Our target is a cytoplasmic protein from Pseudomonadota, or possibly one domain of it. The site takes in two strands, one side of a helix and several loops, and the binder is a nanobody of 118 residues.

Here is the target: MKTYRLNIWRHDRLLGHFDSGTPWAAEAVKDVAGRLGAADGYRLELLVATDERRVVESGPGGVRVLGIEPLFVKTSLDEHPRG

And here is the starting nanobody: QVQLVESGGGLVQPGGSLRLSCVASGFTVSDVDMNWFRQAPGKEREFVAGVEEAFSRIYYADSVKGRFTVSRDDAKNTVYLQMNSLKPEDTGVYYCKRPINSEYPALWGQGTQVTVSS

Predicted starting complex, target first:
Amino acid sequence: MKTYRLNIWRHDRLLGHFDSGTPWAAEAVKDVAGRLGAADGYRLELLVATDERRVVESGPGGVRVLGIEPLFVKTSLDEHPRG
Amino acid sequence: QVQLVESGGGLVQPGGSLRLSCVASGFTVSDVDMNWFRQAPGKEREFVAGVEEAFSRIYYADSVKGRFTVSRDDAKNTVYLQMNSLKPEDTGVYYCKRPINSEYPALWGQGTQVTVSS
Repeated sequence: MKTYRLNIWRHDRLLGHFDSGTPWAAEAVKDVAGRLGAADGYRLELLVATDERRVVESGPGGVRVLGIEPLFVKTSLDEHPRG
Repeated sequence: QVQLVESGGGLVQPGGSLRLSCVASGFTVSDVDMNWFRQAPGKEREFVAGVEEAFSRIYYADSVKGRFTVSRDDAKNTVYLQMNSLKPEDTGVYYCKRPINSEYPALWGQGTQVTVSS
């Protein structure tokens, strides 16, 4: 299961993100991206999580898992591939 | 190390053309957004053109649309700005920029002077 994250930058400030983990996530991020144009000062950064990492605490008694979180890495999706 | 180096500026007559180059070291230009900015004397830096990595989108400021073209040569790790039909208003120092993202802080080049004058 892939989860996409669309980071939304404006004027070099991170405004936030849009996440989608549905079967239509790739199309969802493309649709949202199409509504946020560079003419309005937006820059979009796309990440994907296909794996998770464990948040752990190490101590004298060993390792304890505190949680599981998505591991986001940068990716890209061409809206109109050029060949 | 990690740097951007612009070149190709110069003195040109109105109506002329110049091609600017921005060579990147320490990272791959196709992995990030890359922008061109310019600064005229006494004015703030202004956006000129850019390439968005995530969706391969290309953007131009209204003042340069139809006259300027951005391109990339990934084998040379270089971004280009082809400037045609130059006007005196295009005079300034042109900067290549890698904007801030989740992995990297912003990075500016040193700039290259473009002068459009009779």

Every structure and outcome we discuss is a computed prediction about the interface, not a measurement. Numbering runs sequentially along each chain and follows no antibody scheme.

At the start, the binder's CDR2 sets F55 among target residues L6, K30, A33, L44, L46 and L77. CDR3 lies against target W9, D12, R43 and E45, while CDR1 reaches target R43 and K74. Each variant is built from the best design so far, which we call the parent.

## S102P

With S102P, the binder's predicted hold on the target loosens sharply, and no reliable pose emerges. In the parent, this CDR3 serine hydrogen-bonds to target E45 through both backbone and side chain. Proline has neither a backbone NH nor a hydroxyl, and it constrains the loop, any of which could account for the loss. We keep the serine.

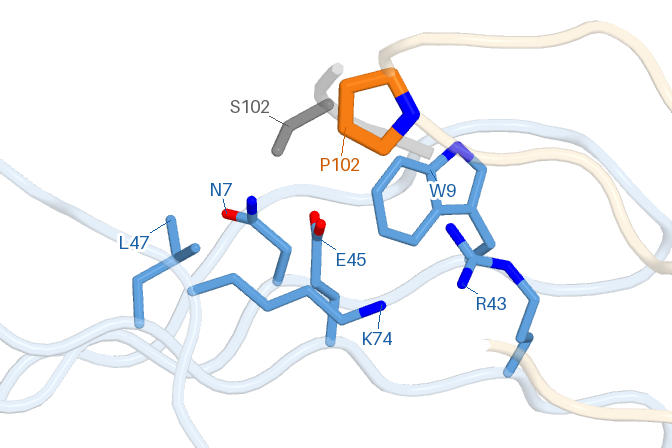
S102P near target W9, R43 and E45, with the old side chain in gray, the new one in orange and target residues in blue. Here and below, any dashes link polar atoms that lie close in one sampled model; some don't hold up in repeat predictions, and the text doesn't count them.

## S56P/N101G

With S56P/N101G in place, the binder is predicted to outperform its parent. In CDR2, position 56 trades a hydrogen bond to target D78 for packing against it. In CDR3, position 101 only grazes the target, before and after. Elsewhere, binder F47 settles onto target A38 and A39, and binder I100 gains a backbone hydrogen bond to target D12, while binder E52 and E103 lose contacts. We cannot divide the credit between the substitutions, and both go forward.

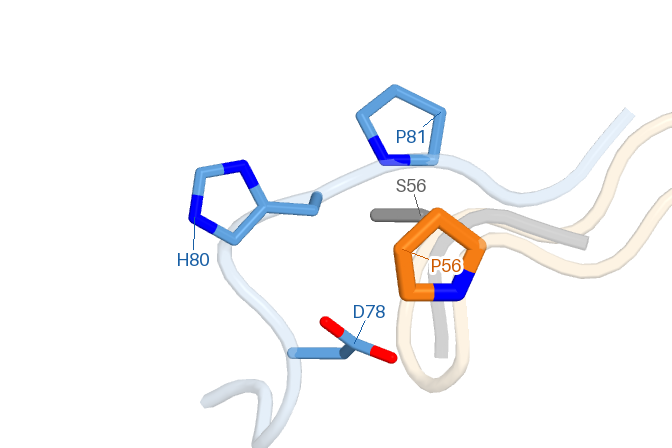
S56P beside target D78, H80 and P81.

## I100P

The I100P variant, built from this new parent, is predicted to be a much weaker binder. Proline in CDR3 still packs against target W9 and D12 and keeps the backbone hydrogen bond to R43, but the one to D12 disappears. Binder F47 also leaves target A38 and A39, although CDR2 picks up contacts. The cost may lie in how the whole binder sits, more than in any one bond. I100 stays.

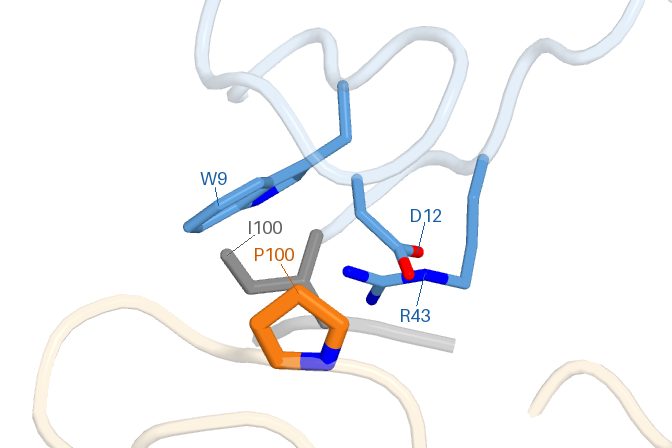
I100P with target W9, D12 and R43.

## P56R

With P56R, the modelled hold on the target tightens. Where proline rested against target D78, arginine hydrogen-bonds to target S76. A long, positive side chain plausibly suits this loop, which carries the acidic D78 and E79, though no salt bridge to them appears. The gain comes even as binder D33 loses its salt bridge to target R43. R56 joins G101 in the parent.

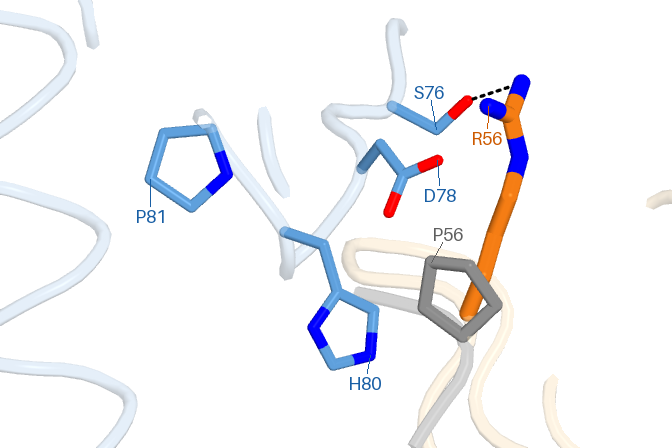
P56R alongside target S76, D78 and H80.

## D33Q/S102T

With D33Q/S102T in place, the binder falls far short of the parent in the prediction. D33, in CDR1, had packed against target R43, and S102 had hydrogen-bonded to target E45. Neither replacement holds a steady contact, and the pose shifts. One removes a charge and the other adds a branch near the backbone, but we cannot say which does the damage. We drop both.

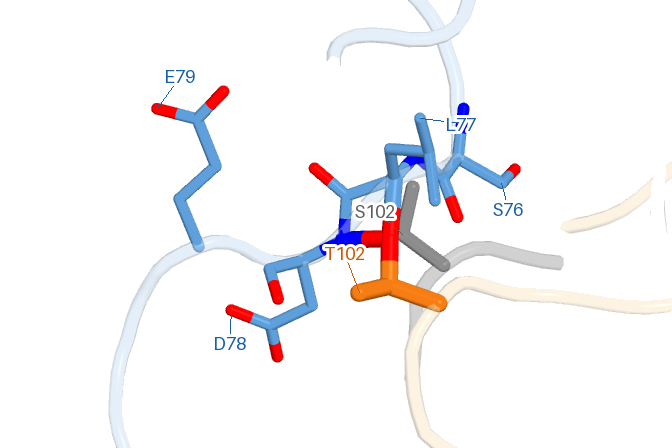
S102T with target S76, L77, D78 and E79, the parent binder superposed on the variant's pose.

## A54V/S102R

The A54V/S102R variant is computed to be a weaker binder than its parent. Valine in CDR2 packs against target E45 and L46, but alanine's backbone-to-backbone hydrogen bond with L77 is gone. Arginine packs against target W9 and forms a salt bridge with E45, and binder E53 gains another with target K74. Meanwhile, binder F55 loses touch with target L6 and L46. The added bulk may unseat it, and the pair is set aside.

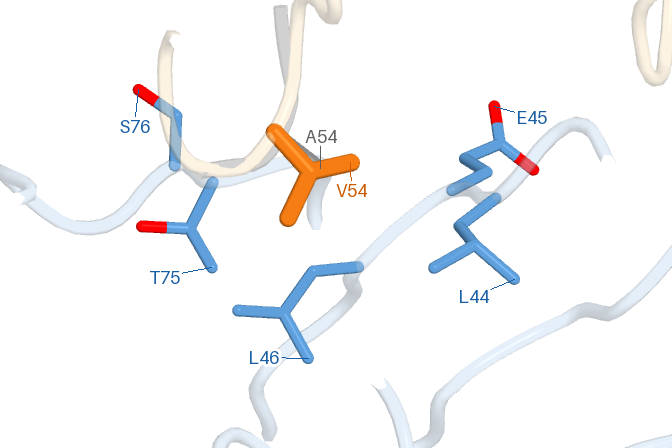
A54V next to target L44, E45 and L46.

## R57S

With R57S, the predicted hold loosens a great deal. This CDR2 arginine hydrogen-bonds to the backbone of target A33 and packs against A33 and E79, whereas serine merely brushes H80. Binder F47 and F55 lose packing too, and contacts regained by binder D33 and E52 do not compensate. Arginine's reach probably helps brace the binder between the helix and the loop opposite, so it stays.

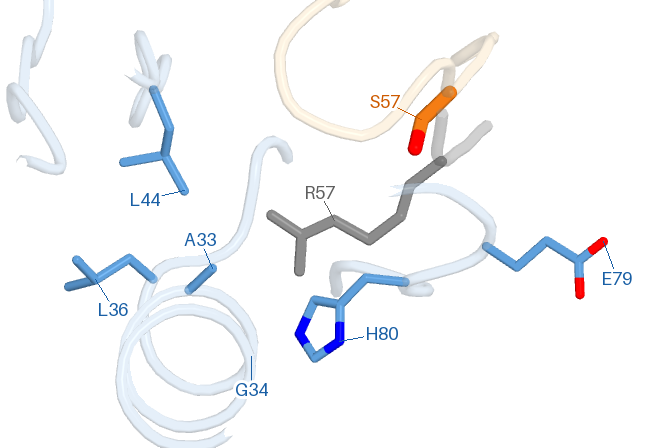
R57S with target A33, L36, E79 and H80.

## Y59H

With Y59H in place, the binder is expected to roughly match the parent. Histidine packs against target G37 and A38 just as the CDR2 tyrosine does, and binder R57 adds a hydrogen bond to the backbone of target L36. These small target residues seem to offer a surface that either flat ring can cover. With no clear gain, we keep tyrosine.

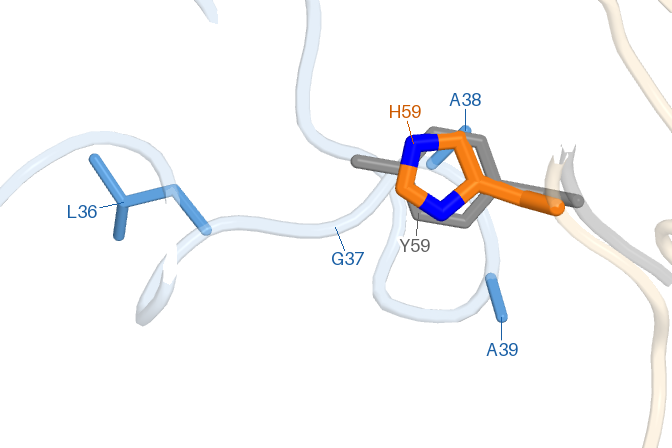
Y59H against target G37, A38 and A39.

## F55N/S102A

The F55N/S102A variant is predicted to bind far more weakly, with no dependable pose. In the parent, F55 nestles among target L6, V29, K30, A33, L46 and L77, a largely hydrophobic pocket that a smaller, polar asparagine should fill poorly. Alanine also removes the hydroxyl that S102 offers target E45. Either could be costly, and neither is kept.

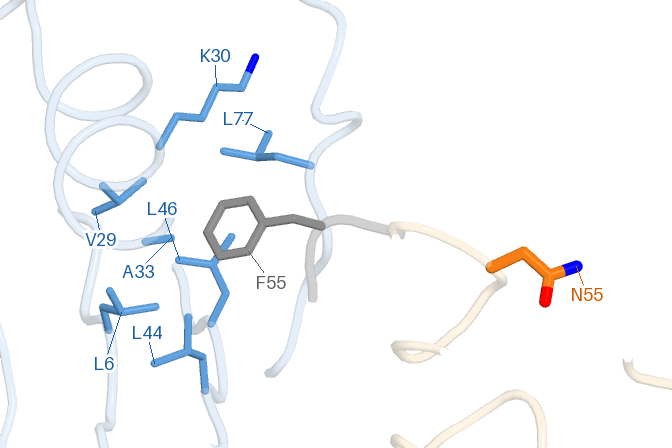
F55N among target L6, V29, A33, L46 and L77, the variant superposed on the parent's pose.

## D31K

With D31K, the computed hold is essentially unchanged. This CDR1 position hydrogen-bonds to target K74 through its backbone, and lysine does the same. That probably explains why reversing the charge matters so little, even beside a target lysine. The parent stands.

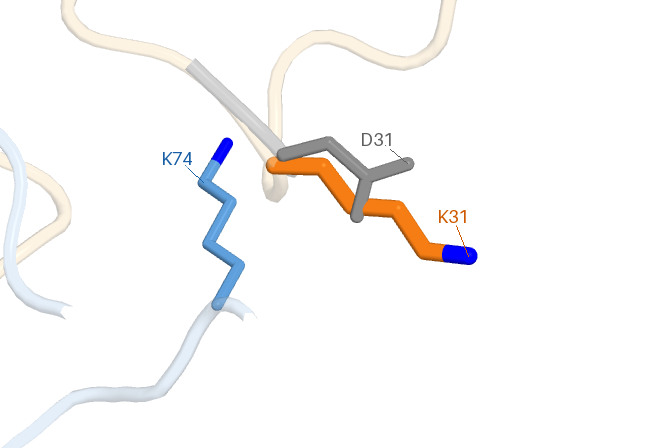
D31K near target K74.

## I100P/A106P

With I100P/A106P in place, the binder is predicted to perform about as well as the parent. P100 again keeps its packing and loses the backbone hydrogen bond to target D12. Further along CDR3, P106 packs against D12, which alanine scarcely reached. Binder F55 and S102 also gain backbone hydrogen bonds, to target E79 and E45.

Recall that I100P alone was very costly. P106 may compensate, but the parent has also acquired R56 since then, so we cannot be sure. Neither proline goes forward.

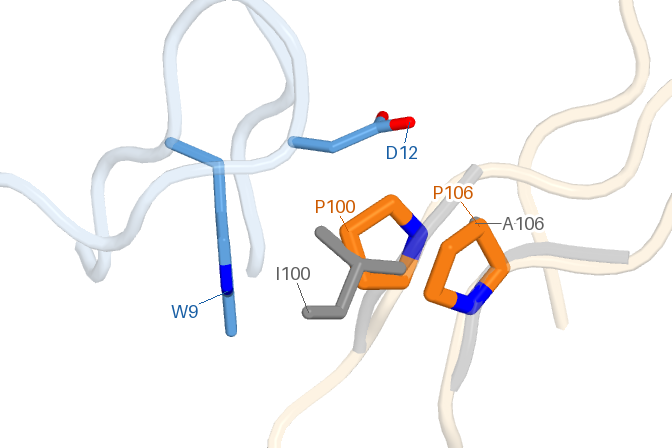
I100P/A106P with target W9 and D12.

## E52L/P99D

The E52L/P99D variant comes out as a far weaker binder in the model, and it has no trustworthy pose. In the parent, E52 in CDR2 hardly reaches target L44, while P99 in CDR3 packs against target R43. Aspartate might look like a good partner for that arginine, but losing proline could relax the loop's shape. Leucine's share in the result is unknown, and we discard both.

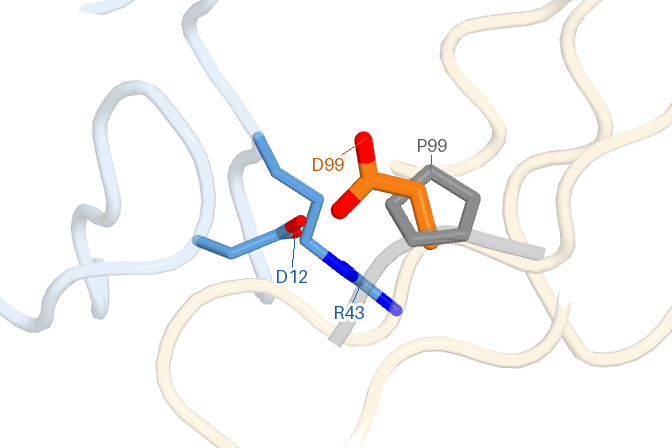
P99D near target D12 and R43, the variant superposed on the parent's pose.

## Y59W

With Y59W, the predicted hold stays about the same. Tryptophan covers the same target residues, G37 and A38, and binder F55 adds packing against target L44. Three rings of different sizes now give similar results, which suggests that extra area here buys little. Tyrosine remains.

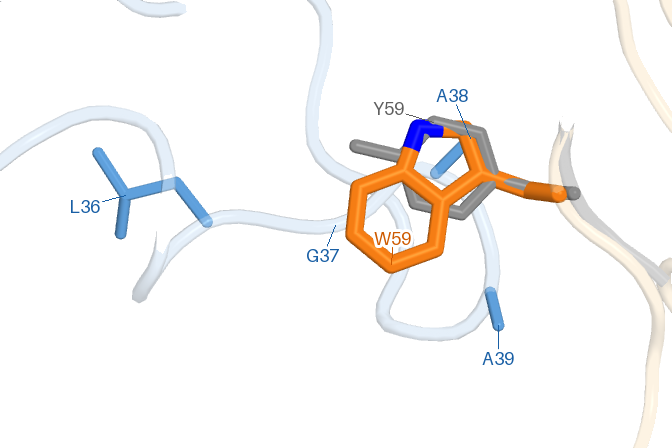
Y59W against target G37, A38 and A39.

## D31E

With D31E in place, the modelled binder is on a par with the parent. Glutamate keeps the backbone hydrogen bond to target K74, and its extra length brings no salt bridge. As with lysine, the side chain seems to matter little, and we stay with D31.

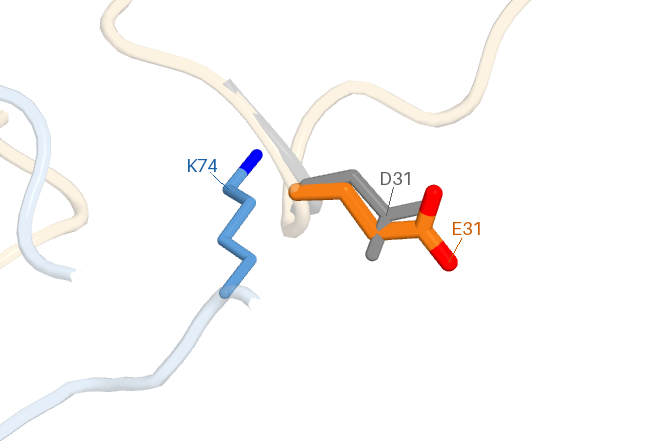
D31E near target K74.

## D31S/P99Q

The D31S/P99Q variant is expected to be much the weaker binder. Serine preserves the backbone bond to target K74, and glutamine packs against target D12 as well as R43. Next door, however, binder I100 loses its packing on target W9 and D12 and its backbone bond to D12. New contacts from binder F55 and G101 do not make up for that. Given the tolerance at position 31, we suspect P99Q, though it is never tested alone. Both are left behind.

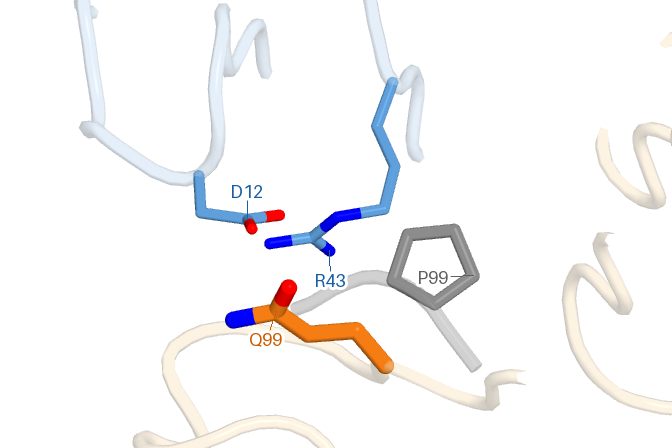
P99Q with target D12 and R43.

## G101H

With G101H, the predicted hold loosens. Glycine only skims target W9 and R43, whereas histidine hydrogen-bonds to E45, and binder D33 recovers its salt bridge with R43. But binder I100 loses its backbone bond to target D12, and binder Y104 its hydrogen bond to R43. Glycine may allow a CDR3 shape that serves these neighbours better, and we retain it.

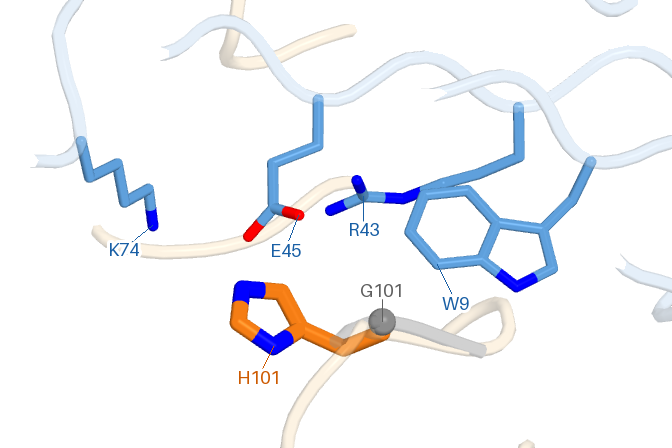
G101H among target W9, R43, E45 and K74.

## D33E/S102D

With D33E/S102D in place, the binder underperforms the parent in the prediction. E33 forms a salt bridge with target R43, and binder A54 and Y104 gain contacts with target E45. D102 packs against target W9 and bonds to E45 through its backbone, but serine's side-chain bond is gone. Placing a negative charge near E45 may outweigh the gains, although the pair does not isolate that effect. Neither substitution is kept.

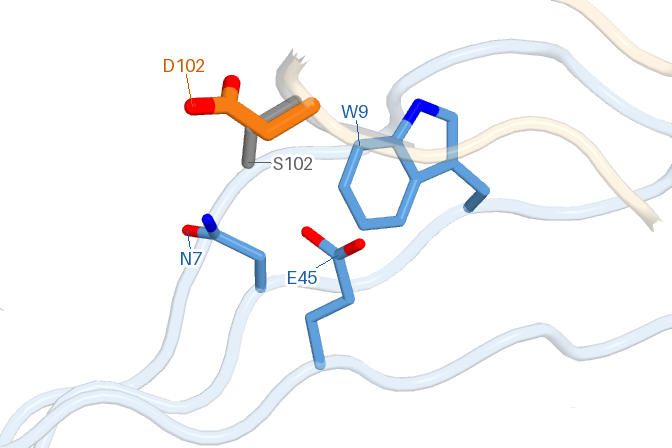
S102D with target N7, W9 and E45.

## What this target asks of a binder

The best design overall is S56R/N101G. It is predicted to bind far better than the starting nanobody, with a confidently modelled interface.

Here is its sequence: QVQLVESGGGLVQPGGSLRLSCVASGFTVSDVDMNWFRQAPGKEREFVAGVEEAFRRIYYADSVKGRFTVSRDDAKNTVYLQMNSLKPEDTGVYYCKRPIGSEYPALWGQGTQVTVSS

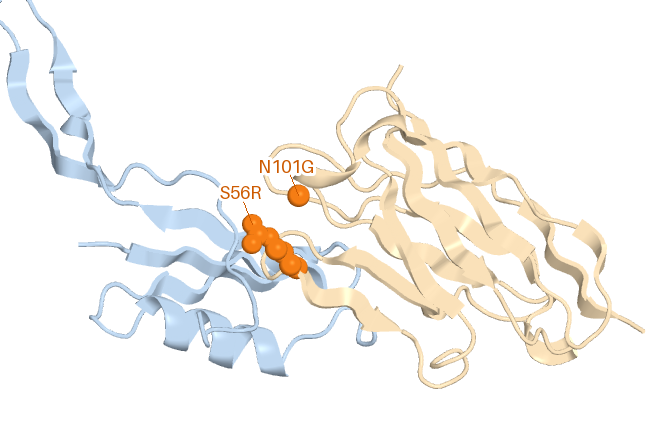
The final complex, with the target in pale blue, the binder in pale orange and side chains that differ from the start as orange spheres.

In CDR2, the predictions favor a large hydrophobic side chain, F55, in the pocket around target L6, V29, A33, L46 and L77, with a small A54 beside it, though both were changed only in pairs. Single substitutions support arginine at 56, reaching target S76, and at 57, reaching the backbone of target A33. A ring at binder 59 covers target G37 and A38, with framework F47 alongside, and position 31 tolerates either charge.

In CDR3, they favor P99 against target R43, hydrophobic packing from position 100 on target W9 and D12, glycine at 101, and a small hydroxyl-bearing serine at 102 for target E45. Binder K97 pairs with target D12, and binder Y104 bonds to target R43, although neither was varied.

The predictions argue against shortening R57, enlarging G101, or replacing P99 or S102. Every variant that changes either of those last two fares worse, though mostly with a second substitution present. They also warn against chasing a salt bridge for its own sake, since several variants gain one and still lose ground as contacts around it give way.